The target is UPF0248 protein HZB03_02475 from a Candidatus Woesearchaeota archaeon.

Target sequence: MQPIRELLSKIMWDPNENPELYSIFYLDRIKNKLAEVTFEDIISISENFMLITHDDEQVDIPLHRVREVRCEGKLIWQRPKSEMD

Starting antibody Fv, numbered sequentially along each chain: VH: QVQLVQSGAEVKKPGSSVKVSCKASGGTSYYFVYSWVRQAPGQGLEWMGGISNILGIANYAQKFQGRVTITADESTSTAYMELSSLRSEDTAVYYCARSGDNFWILAFWGQGTLVTVSS VL: DIQMTQSPSSLSASVGDRVTITCRASQSKSYYKNWYQQKPGKAPKLLIYAASRLQSGVPSRFSGSGSGTDFTLTISSLQPEDFATYYCQQSRGHDQTFGQGTKVEIK

In silico complex, binder last:
Amino acid sequence: MQPIRELLSKIMWDPNENPELYSIFYLDRIKNKLAEVTFEDIISISENFMLITHDDEQVDIPLHRVREVRCEGKLIWQRPKSEMD
Amino acid sequence: QVQLVQSGAEVKKPGSSVKVSCKASGGTSYYFVYSWVRQAPGQGLEWMGGISNILGIANYAQKFQGRVTITADESTSTAYMELSSLRSEDTAVYYCARSGDNFWILAFWGQGTLVTVSS
Amino acid sequence: DIQMTQSPSSLSASVGDRVTITCRASQSKSYYKNWYQQKPGKAPKLLIYAASRLQSGVPSRFSGSGSGTDFTLTISSLQPEDFATYYCQQSRGHDQTFGQGTKVEIK
């Protein structure tokens, strides 16, 4: 399984990728539900975090909370169950 | 700490090309981008393009597309920027810069390389 | 294309003054909002990233704020070493744009 940091960094940098086709789903610990973030709201990827815009605020989302990545609705990456916390 | 050391100043004629090197040392980041930023005399900063070290993929600002080539040699930790079809308005100091952990932040800068284009 | 306009283009100030520099982007996007300091003959130095985050080793008298199209750099008490030109920047991937610069001069 490709590391999530490498996948997200490639989507954001590679000129042959279209970031607008991708959605990232992470665990919202408060609601205990998956939340969606799209390309327009991702500011940056770092070693352990994804920095996003949420309701006009900047929020660091730990990369270990990312559960799924979809391209045009199709699942292309999923966190293995053994790595979920 | 990352240190970036660039090649020396150059004087070039219009229509020629220049290739500037940037040798990096230090640092522990696995993923980063080398960027090239230029500054004409008395003017501001202008991003020219960059290259991802792990992907080996370059991106260029639209203004420079077709004239600039950015490469990196992982074995020597050296990035290169080549600008072709030089004109007098290309006279500038050319900086290399490198990201740290955050890809799109220019955290570390070289000393700059003056390129003078004159007849 | 995103354009960045800094205000003012230059200013004169005395040691101890509070200085505020404003940057306006032509569009509101989820980009890094960064500030750099440059002294004559030197490379730029990163001060602030992500609008308000202080880069390691930068004195606490520097601060940043703002979102959307407007963000600011504030120097709470200007020191002799702070006379320089300041640049704002928005960056995300290959979309990187600098403001035109603000020169801070001694009064």
């Amino acid at each position: 399984m490709q590391p999530i940091r490498e996948l997200l960094s490639k989507i954001m940098w590679d000129p042959n990728e279209n970031p607008e086709l991708y959605s990232i789903f992470y665990l919202d610990r408060i609601k205990n539900k998956l939340a969606e973030v799209t390309f327009e709201d991702i500011i940056s990827i770092s070693e352990n975090f994804m920095l996003i815009t949420h309701d006009d605020e900047q929020v660091d989302i730990p990369l270990h909370r990312v559960r799924e990545v979809r391209c045009e609705g199709k699942l292309i990456w999923q966190r293995p169950k053994s790595e979920m916390d | 700490q990352v240190q970036l050391v660039q090649s020396g100043a150059e004087v070039k004629k219009p229509g020629s090309s220049v290739k500037v090197s940037c040798k990096a040392s230090g640092g522990t980041s696995y993923y980063f981008v080398y960027s090239w930023v230029r500054q004409a005399p008395g003017q501001g900063l202008e991003w020219m393009g960059g290259i991802s070290n792990i992907l080996g993929i370059a991106n260029y600002a639209q203004k420079f597309q077709g004239r600039v080539t950015i490469t990196a040699d992982e074995s020597t930790s050296t990035a290169y920027m080549e600008l072709s079809s030089l004109r007098s308005e290309d006279t500038a100091v050319y900086y290399c810069a490198r990201s740290g952990d955050n890809f799109w932040i220019l955290a570390f800068w070289g000393q700059g390389t003056l390129v003078t284009v004159s007849s | 294309d995103i354009q960045m306009t800094q205000s003012p283009s230059s200013l004169s100030a005395s040691v101890g003054d509070r200085v505020t520099i404003t940057c306006r982007a032509s569009q509101s996007k989820s980009y890094y909002k960064n500030w750099y300091q440059q002294k004559p003959g030197k490379a730029p130095k990163l001060l602030i990233y992500a609008a308000s985050r202080l880069q390691s080793g930068v004195p606490s008298r520097f601060s940043g704020s703002g979102s959307g199209t407007d963000f600011t750099l504030t120097i709470s008490s200007l020191q002799p070493e702070d006379f320089a030109t300041y640049y704002c920047q928005q960056s995300r991937g290959h979309d990187q744009t600098f403001g035109q610069g603000t020169k801070v001069e001694i009064k």

All structures here, and all verdicts on whether binding rises, falls or holds, come from computation rather than measurement.

## Trial 1: heavy 104

What does heavy Trp104Leu do, given that the tryptophan rests against target Met12, Trp13 and Ser44?

Computed binding goes down, so the starting design remains the current lead. Leucine keeps Met12 but reaches neither Trp13 nor Ser44. The broad indole ring probably bridges a stretch of surface that a smaller side chain cannot cover.

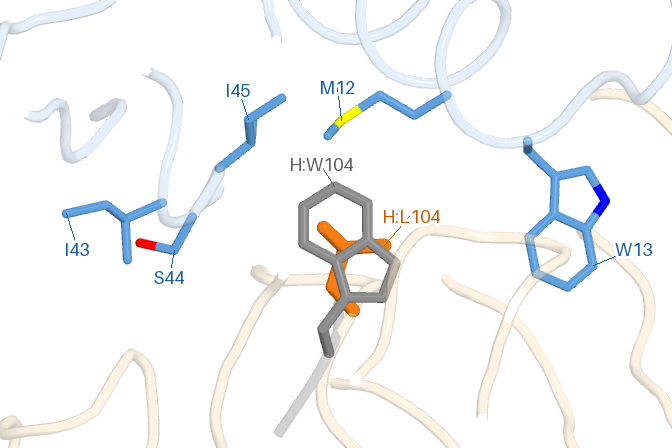
Heavy Trp104Leu near target Met12, Trp13 and Ser44, with the old side chain gray, the new one orange and target residues blue. In every panel, a dashed line is a polar contact in that particular model; the text follows the consensus of the predictions, so the two can differ.

## Trial 2: heavy 31 and light 30

Heavy Tyr31 lies against target Arg5 and Glu6, while light Ser30 touches target Asp41 and hydrogen-bonds to Thr53 and the Glu40 backbone. What follows from heavy Tyr31Phe with light Ser30Val?

Predicted affinity is lower, and the pair is dropped. The binder shifts, Phe31 moves to target Ser9, and Val30 finds no steady partner. Each substitution removes a hydroxyl, and the serine's lost hydrogen bonds are a plausible cost, though either change could be responsible.

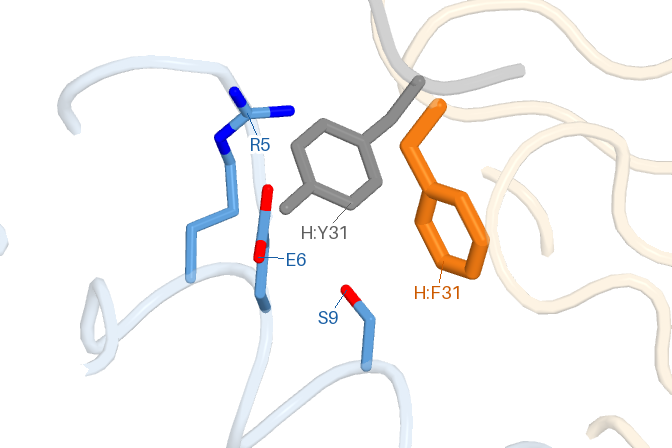
Heavy Tyr31Phe with target Arg5, Glu6 and Ser9.

## Trial 3: heavy 102 and light 31

How does the design fare with heavy Asn102Glu and light Tyr31Phe? The asparagine only grazes target Ile45 and Ser46, and the tyrosine only grazes target Ile43.

Computed binding goes up, and both substitutions enter the current lead. Glu102 brushes Ser46, Phe31 still brushes Ile43, and heavy Asp101 stops pressing against target Glu47, though the two acids remain close. These small changes do not clearly explain the gain.

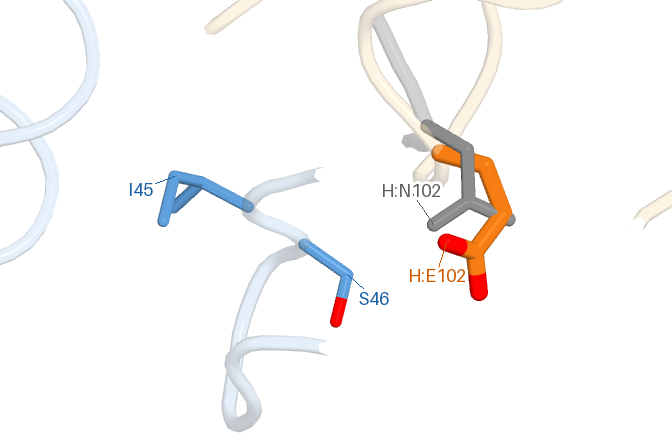
Heavy Asn102Glu beside target Ile45 and Ser46.

## Trial 4: heavy 50 and 59

Heavy Gly50 sits at the edge of target Trp13, and heavy Asn59 hydrogen-bonds to that residue's backbone while touching both it and Pro15. What happens with Gly50Phe and Asn59Val?

Predicted affinity is far lower, and neither is kept. The pose shifts, Val59 holds only Pro15, and Phe50 makes little contact. Heavy Ser52 and Ile57 also lose their hold on Trp13. Added bulk, the missing amide or both probably disrupt the fit around this tryptophan.

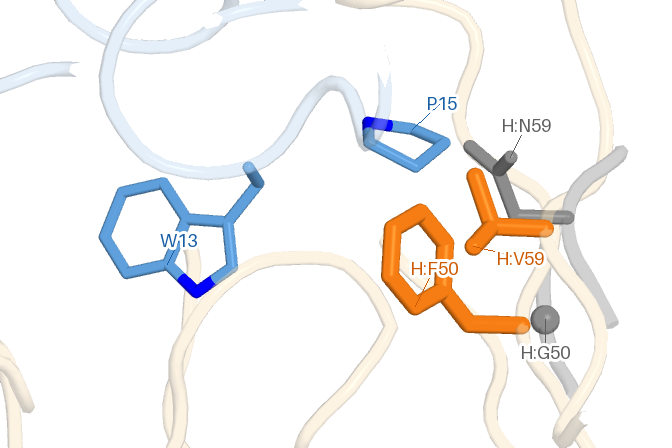
Heavy Gly50Phe and Asn59Val near target Trp13 and Pro15, with the old binder laid onto the new pose.

## Trial 5: heavy 52 and 101

What comes of heavy Ser52Gly with heavy Asp101Asn, when the serine lies against target Trp13 and the aspartate sits near the like charge of target Glu47?

Computed binding goes down sharply, leaving the current lead in place. Gly52 hardly reaches Trp13, Asn101 only skims target Ile45 to Glu47, and light Tyr32 loses its hydrogen bond to target Ser44. Any relief from charge repulsion seems outweighed, perhaps by the weaker contact with Trp13.

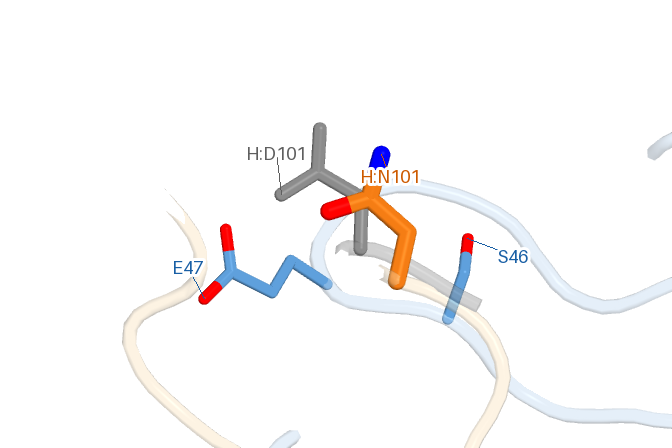
Heavy Asp101Asn beside target Ser46 and Glu47.

## Trial 6: light 96

Light Gln96 has no steady contact with the target. What does Gln96Trp change?

Predicted affinity is about the same, and the substitution is not adopted. The new ring just grazes target Trp13. Heavy Asp101 gains a backbone hydrogen bond to target Arg5, while light Ser30 and Tyr32 lose theirs to target Thr53 and Ser44, so gains and losses may cancel.

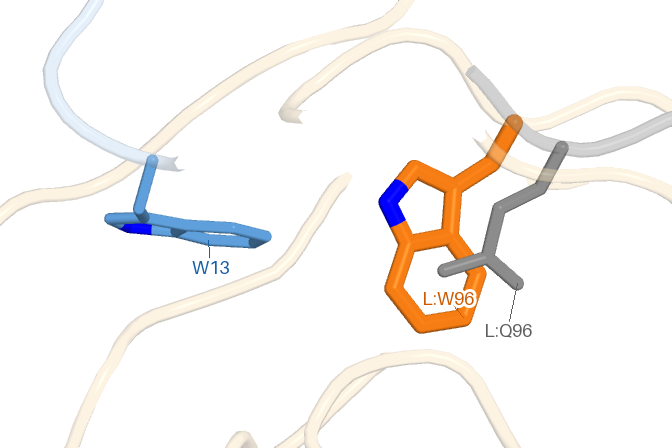
Light Gln96Trp near target Trp13.

## Trial 7: heavy 31 and 59

What is the effect of heavy Tyr31Lys with heavy Asn59Gly? The tyrosine covers target Arg5 and Glu6, and the asparagine touches target Trp13 and Pro15 and bonds to the Trp13 backbone.

A large drop in computed binding rules the pair out. Lys31 is left at the fringe of Arg5, and Gly59 at the fringe of Trp13. Giving up both ring packing and a hydrogen bond probably explains it, though their shares cannot be separated.

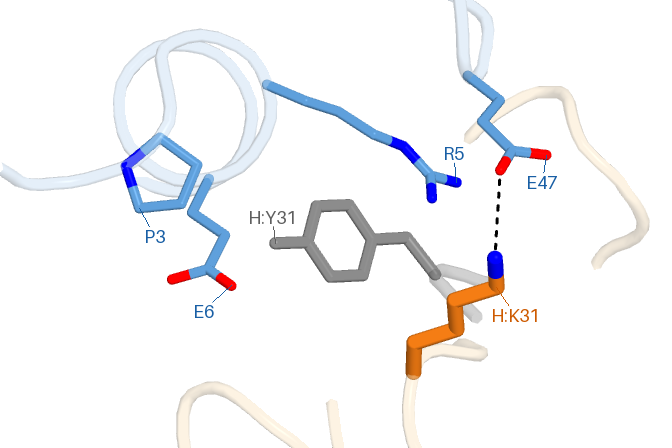
Heavy Tyr31Lys among target Pro3, Arg5, Glu6 and Glu47.

## Trial 8: heavy 101 and 103

Heavy Asp101 is close to target Glu47, and heavy Phe103 rests on target Ile45 and Ser46. Where do Asp101Glu and Phe103Arg take the design?

Computed binding goes down, so both are discarded. Glu101 touches Ser46 and Glu47, still acid against acid. Arg103 hydrogen-bonds to target Ser9 but approaches the positive charge of target Arg5. Repulsion and lost aromatic packing may together outweigh the new bond.

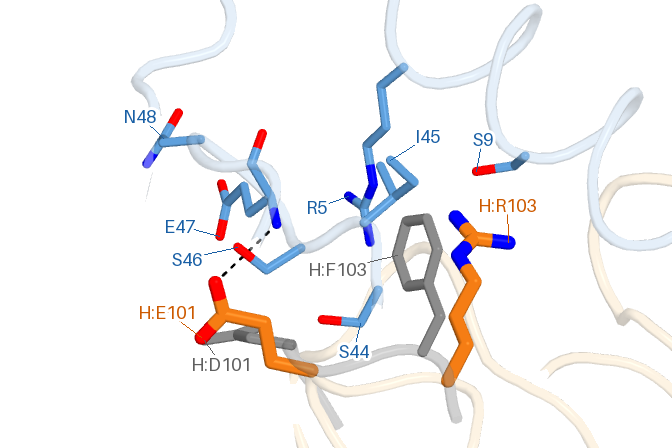
Heavy Asp101Glu and Phe103Arg with target Arg5, Ser9 and Ser44 to Asn48.

## Trial 9: heavy 101 and light 32

How do heavy Asp101Tyr and light Tyr32Trp play out? The aspartate neighbors target Glu47, while the tyrosine contacts target Ile43, Ser44 and Leu51 and hydrogen-bonds to Ser44.

Predicted affinity is lower, and the current lead stands. Tyr101 hydrogen-bonds to Glu47, but Trp32 gives up Leu51 and the bond to Ser44. Heavy Trp104 also loses Ser44, which suggests that the larger rings disturb the fit along this target strand.

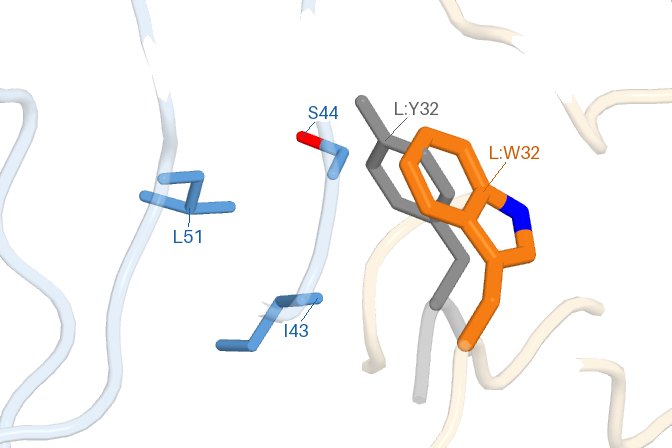
Light Tyr32Trp against target Ile43, Ser44 and Leu51.

## Trial 10: light 32

What about light Tyr32Asn alone, replacing the same ring that meets target Ile43, Ser44 and Leu51?

Computed binding goes up, and Asn32 joins the current lead. It touches only Ile43, but heavy Glu102 now hydrogen-bonds to Ser44, and heavy Asp101 to the target Glu47 backbone. The smaller residue may let the heavy CDR3 loop settle against the target, so a position can help by making room for its neighbors.

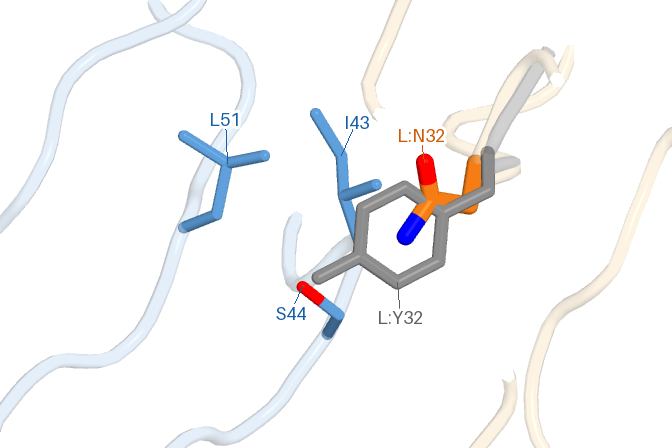
Light Tyr32Asn with target Ile43, Ser44 and Leu51.

## Trial 11: heavy 31 and light 53

Heavy Tyr31 leans on target Arg5 and Glu6, and light Arg53 forms a salt bridge with target Asp60. What results from heavy Tyr31Ala and light Arg53Ser?

The pair gives a lower predicted affinity and is set aside. Ala31 scarcely reaches Arg5, and Ser53 has no stable contact. Both side chains appear too short to do their predecessors' jobs, and either loss could account for the decline.

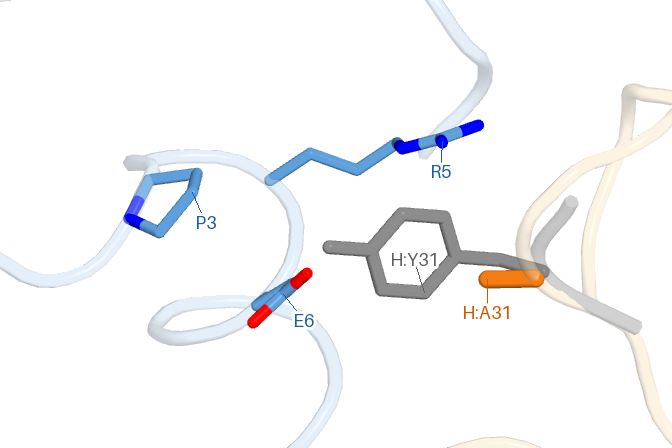
Heavy Tyr31Ala near target Pro3, Arg5 and Glu6.

## Trial 12: light 92

What does light Arg92Thr do, where the arginine lies along target Met12 and Ile43 and hydrogen-bonds to the Phe39 backbone?

Computed binding is essentially unchanged, and the current lead keeps its arginine. Thr92 makes no steady contact, but light His94 gains a hydrogen bond to the Met12 backbone and light Arg53 meets target Leu51. Either these compensate, or Arg92 contributes less than its contacts suggest.

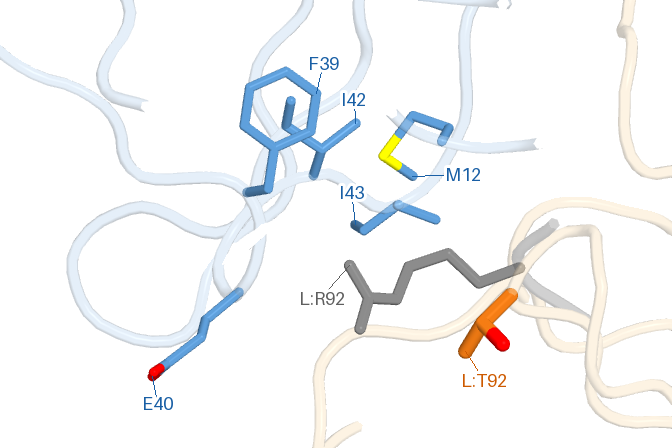
Light Arg92Thr with target Met12, Phe39, Glu40, Ile42 and Ile43.

## Trial 13: heavy 55 and light 94

Heavy Leu55 touches target Lys10 and Trp13, whereas light His94 only skims target Met12 and Trp13. How does the design respond to heavy Leu55Phe and light His94Lys?

Predicted affinity is higher, and both are carried forward. Phe55 leaves Trp13 to lie along Glu6, Ser9 and Lys10 of the target helix, and heavy Tyr31 gains a hydrogen bond to Glu6. Lys94 only brushes Trp13. Better coverage of the helix is a plausible cause, although neither substitution is tested alone.

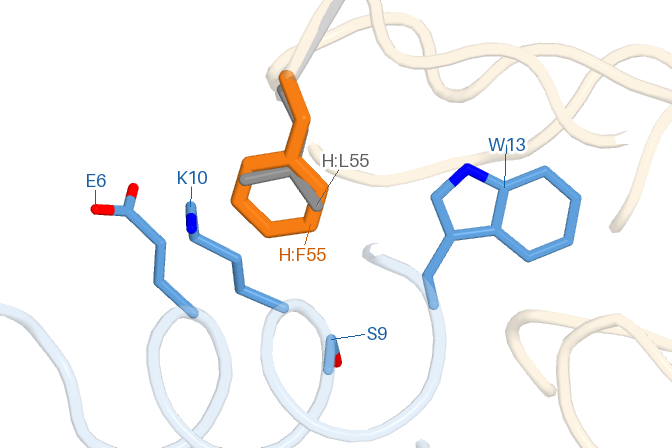
Heavy Leu55Phe against target Glu6, Ser9, Lys10 and Trp13.

## Trial 14: heavy 101 and light 92

What happens with heavy Asp101Met and light Arg92Phe? The aspartate now touches target Ser46 and Glu47 and hydrogen-bonds to Arg5 and the Glu47 backbone. The arginine contacts target Met12 and Ile43 and bonds to the Glu40 backbone.

Computed binding goes down, and neither is retained. Phe92 nestles against target Met12, Phe39 and Ile42, but Met101 only grazes Ile45 to Glu47. Since position 92 tolerates threonine, the lost hydrogen bonds at 101 are the likelier cause.

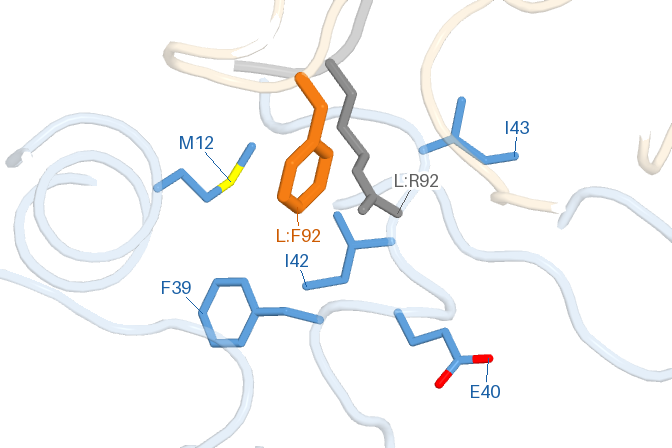
Light Arg92Phe among target Met12, Phe39, Glu40, Ile42 and Ile43.

## Trial 15: light 30 and 32

Light Ser30 touches target Asp41 and bonds to Thr53 and the Glu40 backbone, and light Asn32 touches target Ile43. What do Ser30Asn and Asn32Lys bring?

Predicted affinity is lower, so the current lead is unchanged. Lys32 keeps Ile43, but Asn30 has no lasting contact, and heavy Phe103 loses its backbone hydrogen bond to target Ile45. Serine's polar fit may depend on its small size, and the long lysine may also unsettle the heavy CDR3 loop.

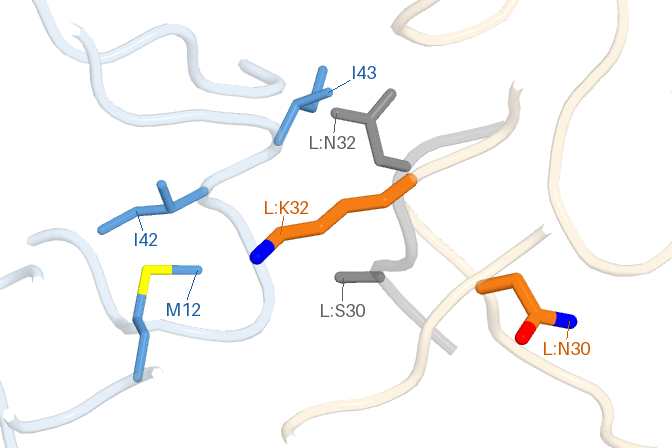
Light Ser30Asn and Asn32Lys near target Met12, Ile42 and Ile43, with the old binder laid onto the new pose.

## Trial 16: light 52

Does light Ser52Asn make a difference, given that the serine has no regular partner on the target?

Computed binding holds about level, and the serine stays. Asn52 only brushes target Gln58, probably too lightly to matter.

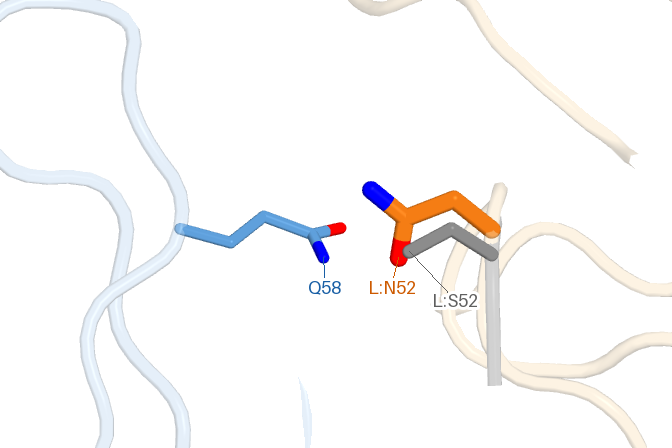
Light Ser52Asn near target Gln58.

## Trial 17: heavy 33 and light 32

What follows from heavy Val33Leu and light Asn32Asp, where the valine rests on target Trp13 and the asparagine on target Ile43?

Predicted affinity stays much the same, and the pair is not adopted. Each new residue keeps its predecessor's partner. Heavy Trp47 gains contact with Trp13 as heavy Ser52 loses it, and new hydrogen bonds to the target backbone at Ile42 and Ile43 bring no clear benefit. These conservative substitutions appear to be tolerated together.

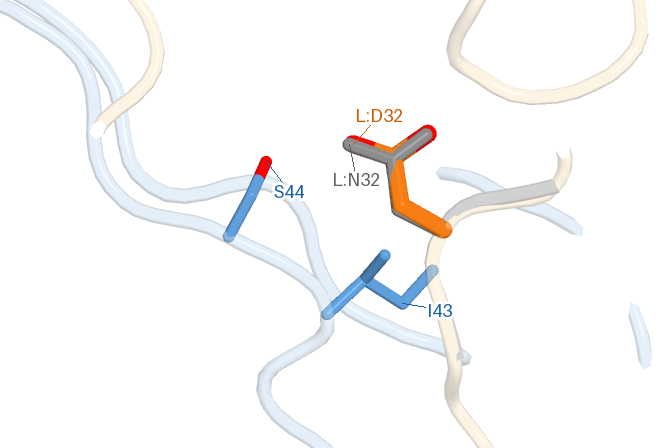
Light Asn32Asp beside target Ile43 and Ser44.

## What does this target want from a binder?

The best design is the lead from trial 13, carrying heavy Leu55Phe and Asn102Glu with light Tyr31Phe, Tyr32Asn and His94Lys. Its predicted affinity is far higher than that of the starting design, and its interface is modelled with confidence.

Final sequence: VH: QVQLVQSGAEVKKPGSSVKVSCKASGGTSYYFVYSWVRQAPGQGLEWMGGISNIFGIANYAQKFQGRVTITADESTSTAYMELSSLRSEDTAVYYCARSGDEFWILAFWGQGTLVTVSS VL: DIQMTQSPSSLSASVGDRVTITCRASQSKSFNKNWYQQKPGKAPKLLIYAASRLQSGVPSRFSGSGSGTDFTLTISSLQPEDFATYYCQQSRGKDQTFGQGTKVEIK

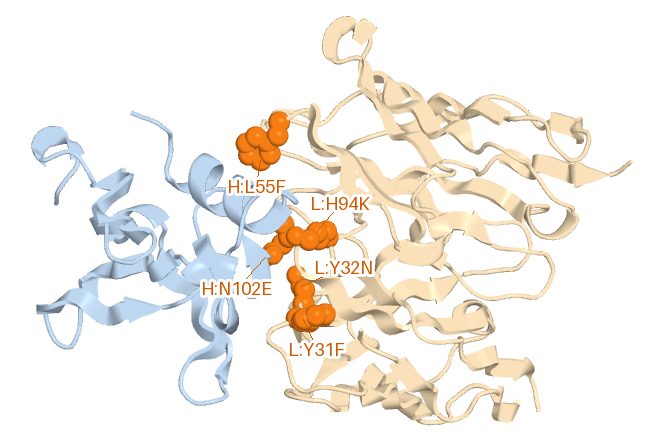
The final complex, with the target pale blue, the binder pale orange and side chains that differ from the start as orange spheres.

The predictions favor a close fit around target Trp13, supplied by heavy Val33, Ser52, Ile57, Asn59 and Trp104. They favor a large aromatic at heavy 104 and a hydrogen-bonding amide at heavy 59, and every steep drop involves altering heavy 52 or 59 alongside another position. Along the target helix from Arg5 to Lys10, they favor rings: tyrosine at heavy 31 and phenylalanine at heavy 55 and 103.

From target Ile43 to Glu47, the preferred arrangement is a small polar residue at light 32, with heavy Asp101, Glu102 and Phe103 making the hydrogen bonds. Light Ser30 and the salt bridge from light Arg53 to target Asp60 also look worth keeping, while light 52, 92 and 96 each tolerate a substitution.

The predictions argue against shrinking the side chains around Trp13, putting bulk at light 32, placing positive charge near target Arg5, or replacing heavy Asp101 merely because it neighbors an acid. Most of these preferences come from paired substitutions, and the firmest are the isolated ones: tryptophan over leucine at heavy 104, and asparagine over tyrosine at light 32.